We begin with a 68-residue minibinder modelled against Rpo4, a subunit of archaeal DNA-directed RNA polymerase.

The target sequence: MIGKRVLSQEPVTLAEVKELTEAREKEGELTYEQTLTMDYCNKFAKLDKKKAEELIAEVEGLEKLSRRHAISLSDLLPSNADEIKLLFSKEHFVLSDEEISKLLDIVGKYKG

The starting binder: DEEEREAFEAFLEASDMSEEDAEIAREIFEEYLEENGDSRRPTAVATTREDGNTWVLLPGIVALFKPN

Predicted complex (target, then binder):
Amino acid sequence: MIGKRVLSQEPVTLAEVKELTEAREKEGELTYEQTLTMDYCNKFAKLDKKKAEELIAEVEGLEKLSRRHAISLSDLLPSNADEIKLLFSKEHFVLSDEEISKLLDIVGKYKG
Amino acid sequence: DEEEREAFEAFLEASDMSEEDAEIAREIFEEYLEENGDSRRPTAVATTREDGNTWVLLPGIVALFKPN
Repeated sequence: MIGKRVLSQEPVTLAEVKELTEAREKEGELTYEQTLTMDYCNKFAKLDKKKAEELIAEVEGLEKLSRRHAISLSDLLPSNADEIKLLFSKEHFVLSDEEISKLLDIVGKYKG
Repeated sequence: DEEEREAFEAFLEASDMSEEDAEIAREIFEEYLEENGDSRRPTAVATTREDGNTWVLLPGIVALFKPN
């Protein structure tokens, strides 16, 4: 068991995790940890999977950003420049004011 | 950090995981902290192992999804 190899490890949107838990629930009663996972996604997932994927595609259009960055934006939907700066404060790059403004425009299309 | 580890251990104690599964969950949790410790809002991570099991990690939670 301890020696089993990881085949993949990838970031995923809360929307995707939500669909996974809902699909699992159709097969039978959720375990304790699966119930907590579903509750977390119900509380914090802001976009359905289709909209999250659309946002991700737009964000990946920026050269500095990758899929994991786009996933973070889809989960969080930051409201202002300071939230975006904080979200990426530990990255190897710094976003320009223009790039931040573009991200706010993208995210704004999906905020309620 | 120490508060997150304490919360995770309490979560594991409340879960019905076998000792074997709990050990795997701890390994996944530690890898998550190492890779996402610098992030302000870490993303969920899906880990697929050779046995086909998918482990989904969220802040303070790890869940196993077995293949059907």

The binder's first strand runs alongside target residues 7 to 12, joined by backbone hydrogen bonds. Its other strands lie against the target's helices, with binder L58 on target T37 and Y40, and binder F65 among target L20, T21, R24 and Q34. From the first helix, binder F11 reaches target Y32, E33 and L36.

Every structure and binding verdict here comes from computation, with no experiment behind it. Each mutant is built on, and compared with, the best binder so far, which we call the template.

## Mutant 1

D38E with P59I is likely, relative to the template, detrimental to binding. Binder residue 38 only grazes target K90 either way, but I59 gives up most of the proline's packing against target Y40. The rigid ring may suit that aromatic surface better. We keep the starting design.

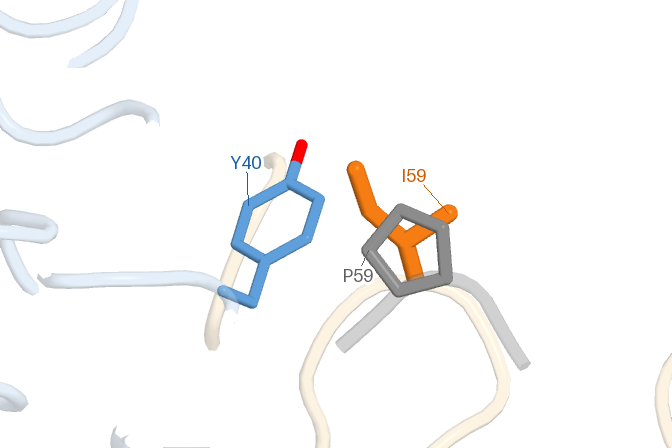
P59I beside target Y40, with the old side chain gray, the new one orange and target residues blue. Throughout, dashed lines are the polar contacts of just the one model drawn; the text goes by what most predictions agree on, which may be fewer bonds.

## Mutant 2

The A44R, E50W, A63N variant shows greatly reduced predicted binding, and no reliable complex emerges. In the template, binder A44 and E50 hold either end of the strand pairing, at target V12 and R5, while A63 sits against target E33 and Q34. All three side chains grow, so crowding is plausible.

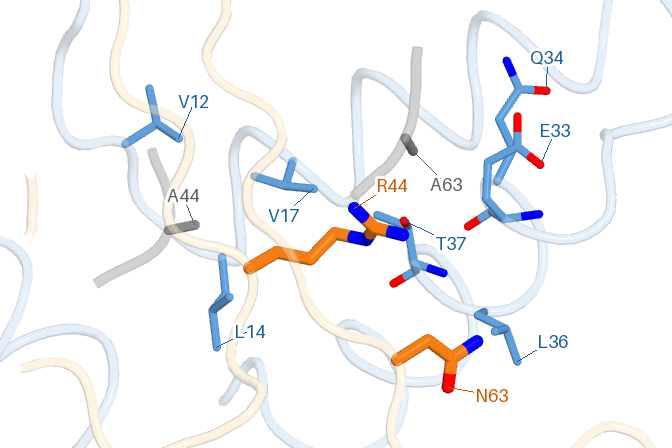
A44R and A63N overlaid on the template's pose, near target V12, L14, E33 and Q34.

## Mutant 3

R41H, T43V and E50A: a better binder, by prediction. In the binder's loop, H41 settles on target S72 and L87, where arginine only brushed L87. V43 swaps a hydroxyl for a methyl and adds target R68 to its contacts with I71 and S72. A50 keeps the backbone bond to target R5 and gains I2 and G3, perhaps because a small residue lets the chains approach. The credit is shared, and this becomes the template.

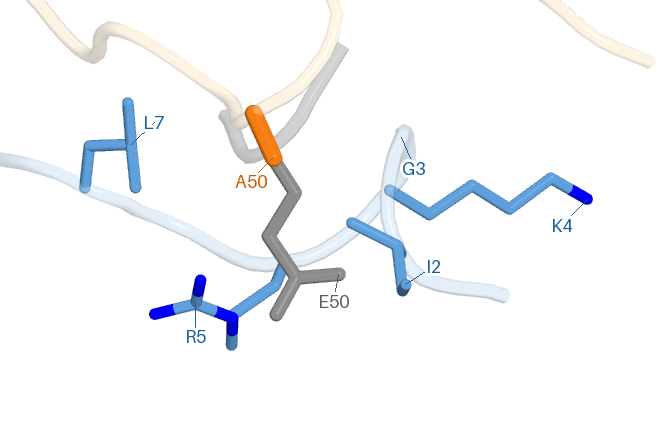
E50A with target I2, G3, K4, R5 and L7.

## Mutant 4

If the binder acquires F11Y, A44E and A63V, we expect a far less stable complex. Its placement becomes uncertain. Tyrosine adds a hydroxyl to a ring that rested on target E33 and L36, while glutamate and valine may overfill the alanine sites by target V12 and Q34.

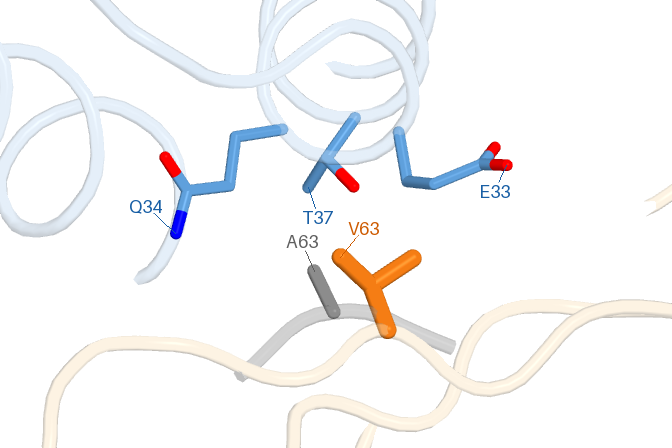
A63V with target E33, Q34 and T37.

## Mutant 5

A44V, L64Y and F65M make predicted binding much weaker, leaving no dependable arrangement. Binder L64 bonds to target Q34 through its backbone, which tyrosine could also do. Likelier culprits are the branching at 44 and the loss of the F65 ring from the target's L20 and R24 patch.

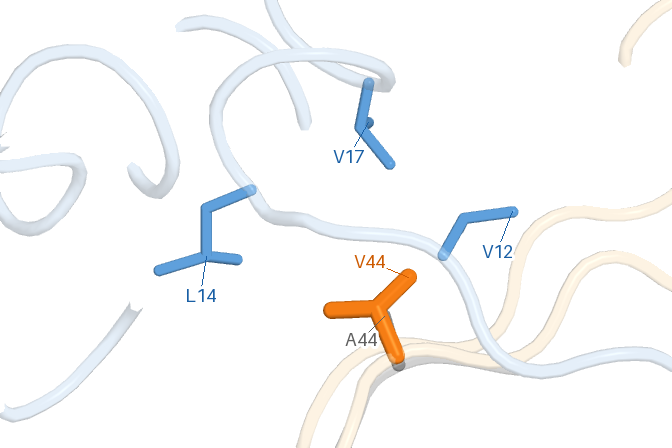
A44V with target V12, L14 and V17.

## Mutant 6

A50Q with F65T is likely very detrimental to binding, and the model cannot settle on a complex. Glutamine adds length beside target R5 and L7. Threonine is probably too small and polar to cover target L20 and the hydrocarbon stem of R24 as phenylalanine does.

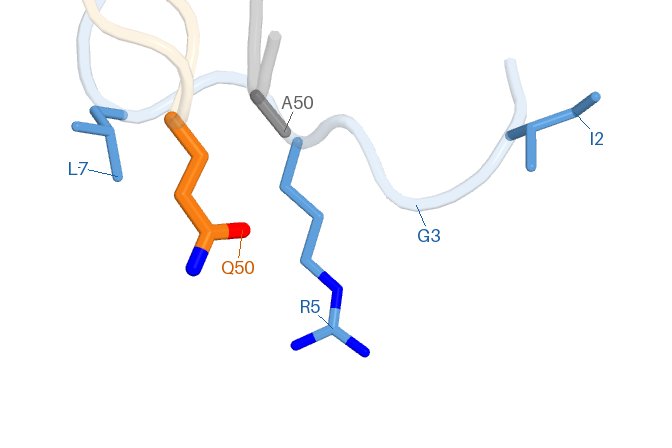
A50Q with target I2, G3, R5 and L7.

## Mutant 7

The I28K, V45I variant shows sharply reduced computed binding, with no trustworthy placement. Binder I28 has no steady target contact, and V45, on target Q9, gains just one carbon, so contacts explain little. Lysine might disturb the binder's own hydrophobic packing.

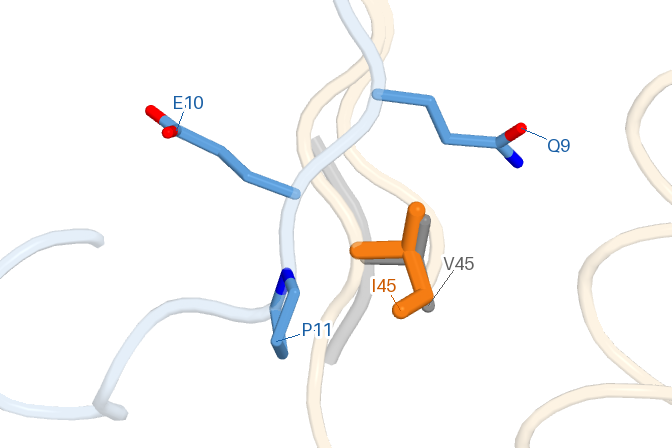
V45I with target Q9, E10 and P11.

## Mutant 8

A44V, A46M and A50K: a far worse binder, we predict. No convincing complex forms. These alanines make backbone bonds to target V12, E10 and R5 respectively, and enlarging them together may obstruct the pairing. Lysine also brings positive charge toward target R5.

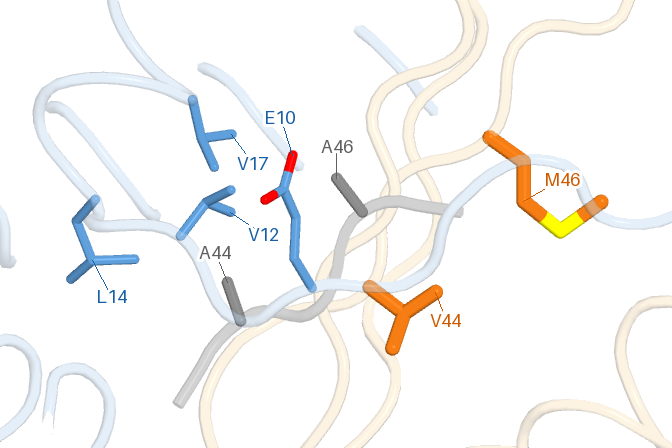
A46M and A44V overlaid on the template's pose, near target E10, V12, L14 and V17.

## Mutant 9

With T48E and P59F, the complex is expected to be much less stable, and its geometry is left unresolved. Binder T48 pairs with target L7 and S8, and glutamate favors a strand less than threonine does. Phenylalanine removes the loop's proline from target Y40. Either could be responsible.

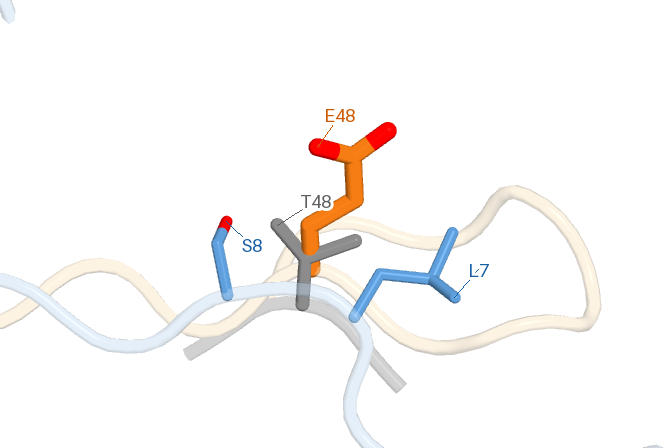
T48E with target L7 and S8.

## Mutant 10

A44R and F65H make modelled binding far weaker, again without a credible complex. Histidine keeps a ring at 65, but a smaller, more polar one for target L20. Arginine may not fit beside target V12. Both positions keep appearing in such collapses, though never alone.

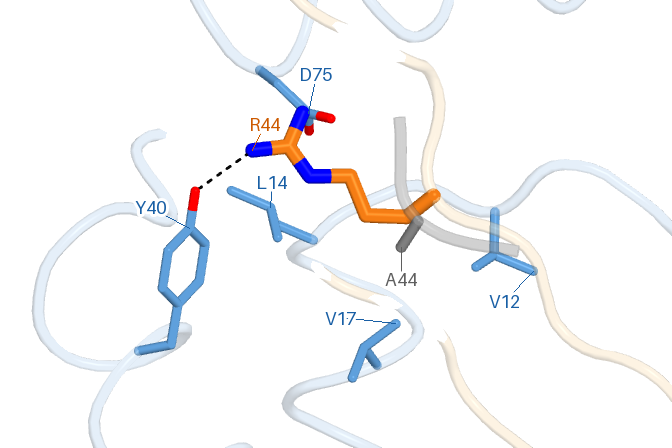
A44R with target V12, L14, V17, Y40 and D75.

## Mutant 11

V45S, A46K and R49D are likely neutral for binding. Binder K46 keeps its backbone bond and forms salt bridges with target E10 and E16, while S45 still touches target Q9. D49 loses arginine's hydrogen bond to target K4 and its packing there. Gains and losses may cancel, and the template stays.

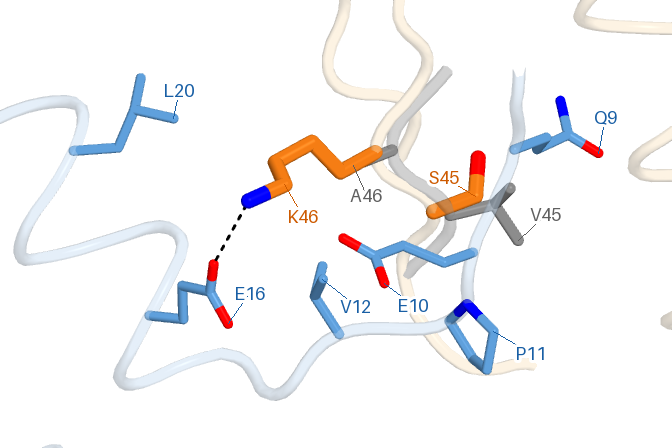
A46K and V45S with target Q9, E10, P11, V12 and E16.

## Mutant 12

The F11M, I24E variant shows improved predicted binding. Flexible M11 reaches target Y32 as well as E33 and L36, and binder A14 regains its contact with target Y32. E24 meets target K4, where isoleucine had no steady partner, and their opposite charges may help. We carry both mutations forward.

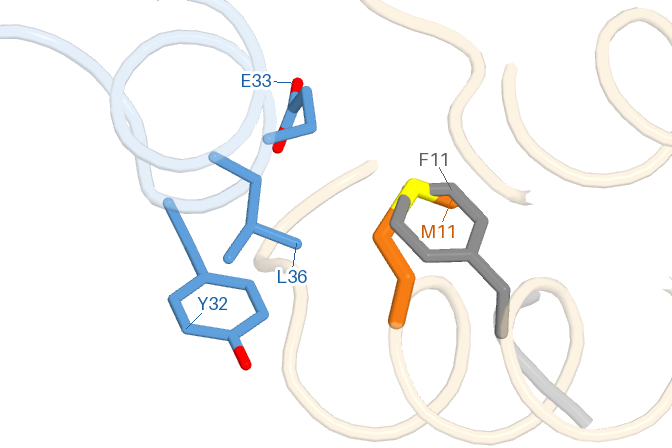
F11M with target Y32, E33 and L36.

## Mutant 13

M11F, R49F and A50E: a much worse binder, as modelled. Of methionine's partners, F11 retains only target E33. F49 still lies on target K4 and V6 but cannot make arginine's hydrogen bond, and binder residues 50 and 51 let go of target G3. Two mutations undo earlier changes, which supports those choices without isolating either.

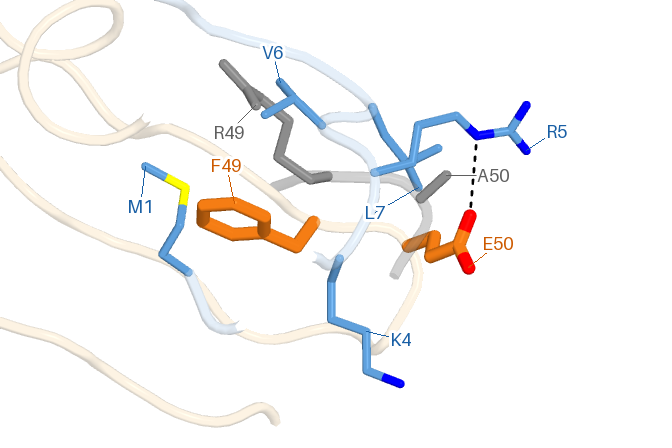
A50E and R49F, with the two binders overlaid, near target K4, R5, V6 and L7.

## Mutant 14

Given A46N and D51Q, we expect a far less stable complex. The binder shifts: N46 pairs with target L7 and S8 instead of E10, and Q51 loses the backbone bond to target G3. The strand has slipped out of register, perhaps helped by asparagine's taste for hydrogen bonding, here to target S8.

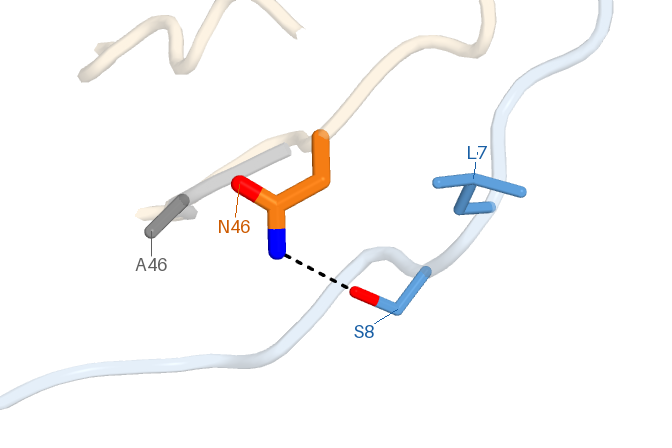
A46N, with the two binders overlaid, near target L7 and S8.

## Mutant 15

V45H and A50T make predicted binding weaker. H45 packs more fully on target Q9, E10 and P11, but T50 loses the backbone bonds to target G3 and R5, and binder D51 releases G3 too. Threonine's branching may hold this loop away from the target.

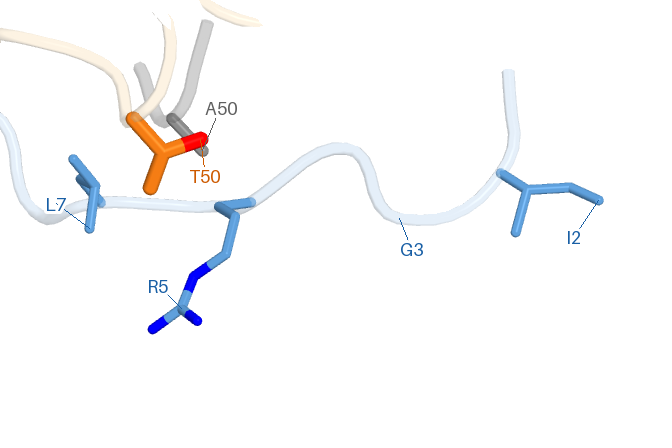
A50T with target I2, G3, R5 and L7.

## Mutant 16

L58M with A63G is likely strongly detrimental to binding. M58 keeps target T37 and Y40 and adds C41, but G63 no longer holds against target E33 and Q34. Binder M11 also loses target E33 and L36. Glycine plausibly leaves a gap and loosens the strand.

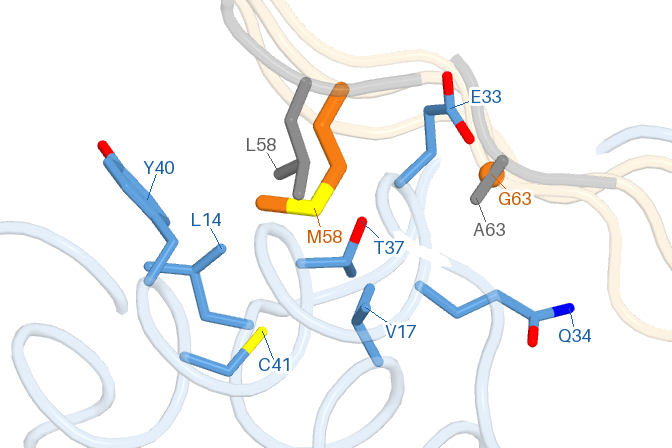
L58M and A63G with target E33, Q34, T37, Y40 and C41.

## Mutant 17

The S15N, A46L variant shows reduced binding in the prediction. Binder residue 15 still just skims target Y32 and E33, and L46 keeps alanine's contacts with target E10 and V12. The contacts do not explain this drop.

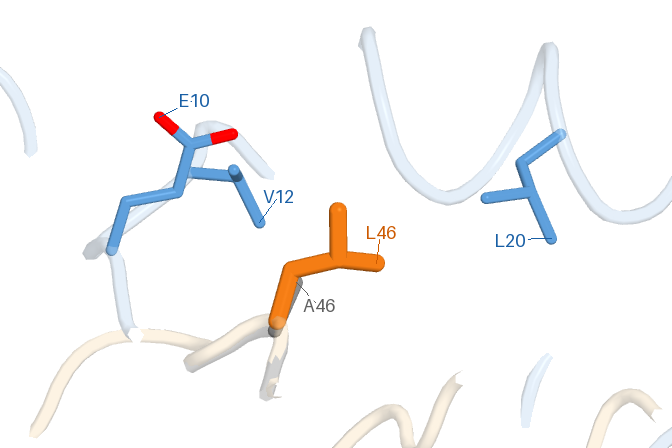
A46L with target E10, V12 and L20.

## Mutant 18

A14K, R40V and R49D: a better predicted binder. V40 keeps target L86 and L87 and adds K90, plausibly because valine suits the leucines and removes a positive charge near the lysine. K14 stays on target Y32, while binder S15 and H41 gain hydrogen bonds to target E33 and D75. D49 makes little contact, and binder A50 loses its hold on target R5. No single mutation can claim the gain, and all three enter the template.

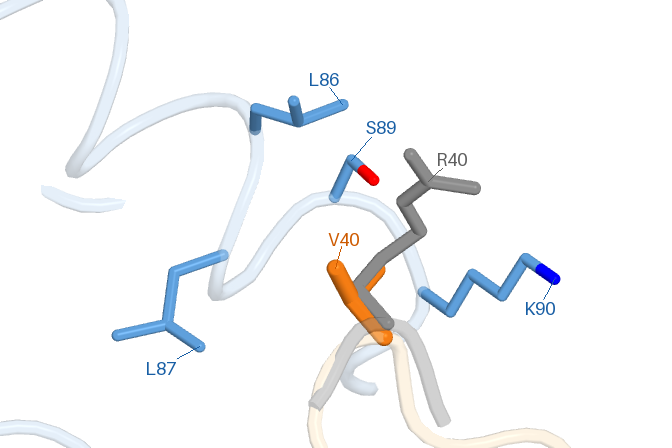
R40V with target L86, L87, S89 and K90.

## Mutant 19

With A46K and T48V, the complex is expected to be about as stable as before. K46 again forms salt bridges with target E10 and E16, and V48 restores backbone pairing with target L7 and S8. However, the hydrogen bonds from binder S15 and H41 disappear, possibly offsetting these gains. The template stands.

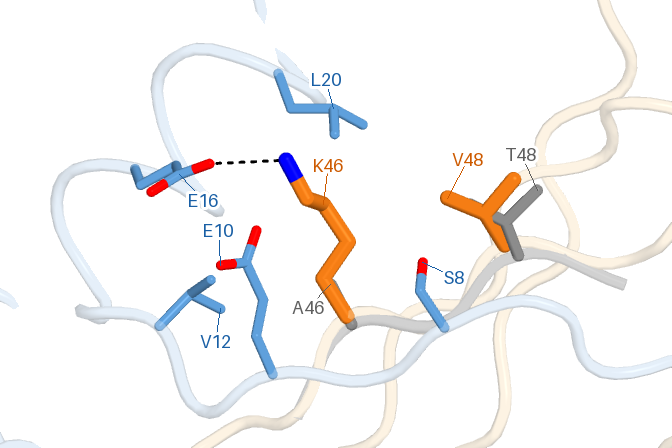
A46K and T48V with target S8, E10, V12 and E16.

## What this target wants

The best design is mutant 18, carrying F11M, A14K, I24E, R40V, R41H, T43V, R49D and E50A. It is predicted to bind far better than the start, with a confidently modelled interface.

Its sequence: DEEEREAFEAMLEKSDMSEEDAEEAREIFEEYLEENGDSVHPVAVATTDADGNTWVLLPGIVALFKPN

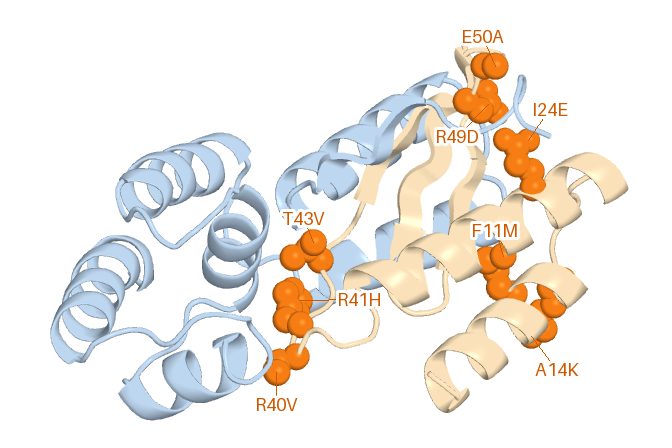
The final complex, with the target pale blue, the binder pale orange and side chains that differ from the start as orange spheres.

Since mutations always came in groups, our preferences are inferences. The predictions favor a binder strand, residues 44 to 47, held in register against target S8 to V12, with alanine at binder 44 and in the loop at 50. Binder 46 accepts lysine, but its salt bridges bring no clear net gain.

Against the target's helices, the predictions favor binder F65 on the L20 and R24 patch, L58 and P59 on Y40, A63 against E33 and Q34, and flexible M11 across Y32, E33 and L36. In the binder's loop, they favor compact nonpolar V40 and V43 by target L87 and I71, with H41 bonding to target D75.

They argue against enlarging binder 44 or 50, moving 63 away from alanine in either direction, replacing P59 or F65, and any change that shifts the strand's register.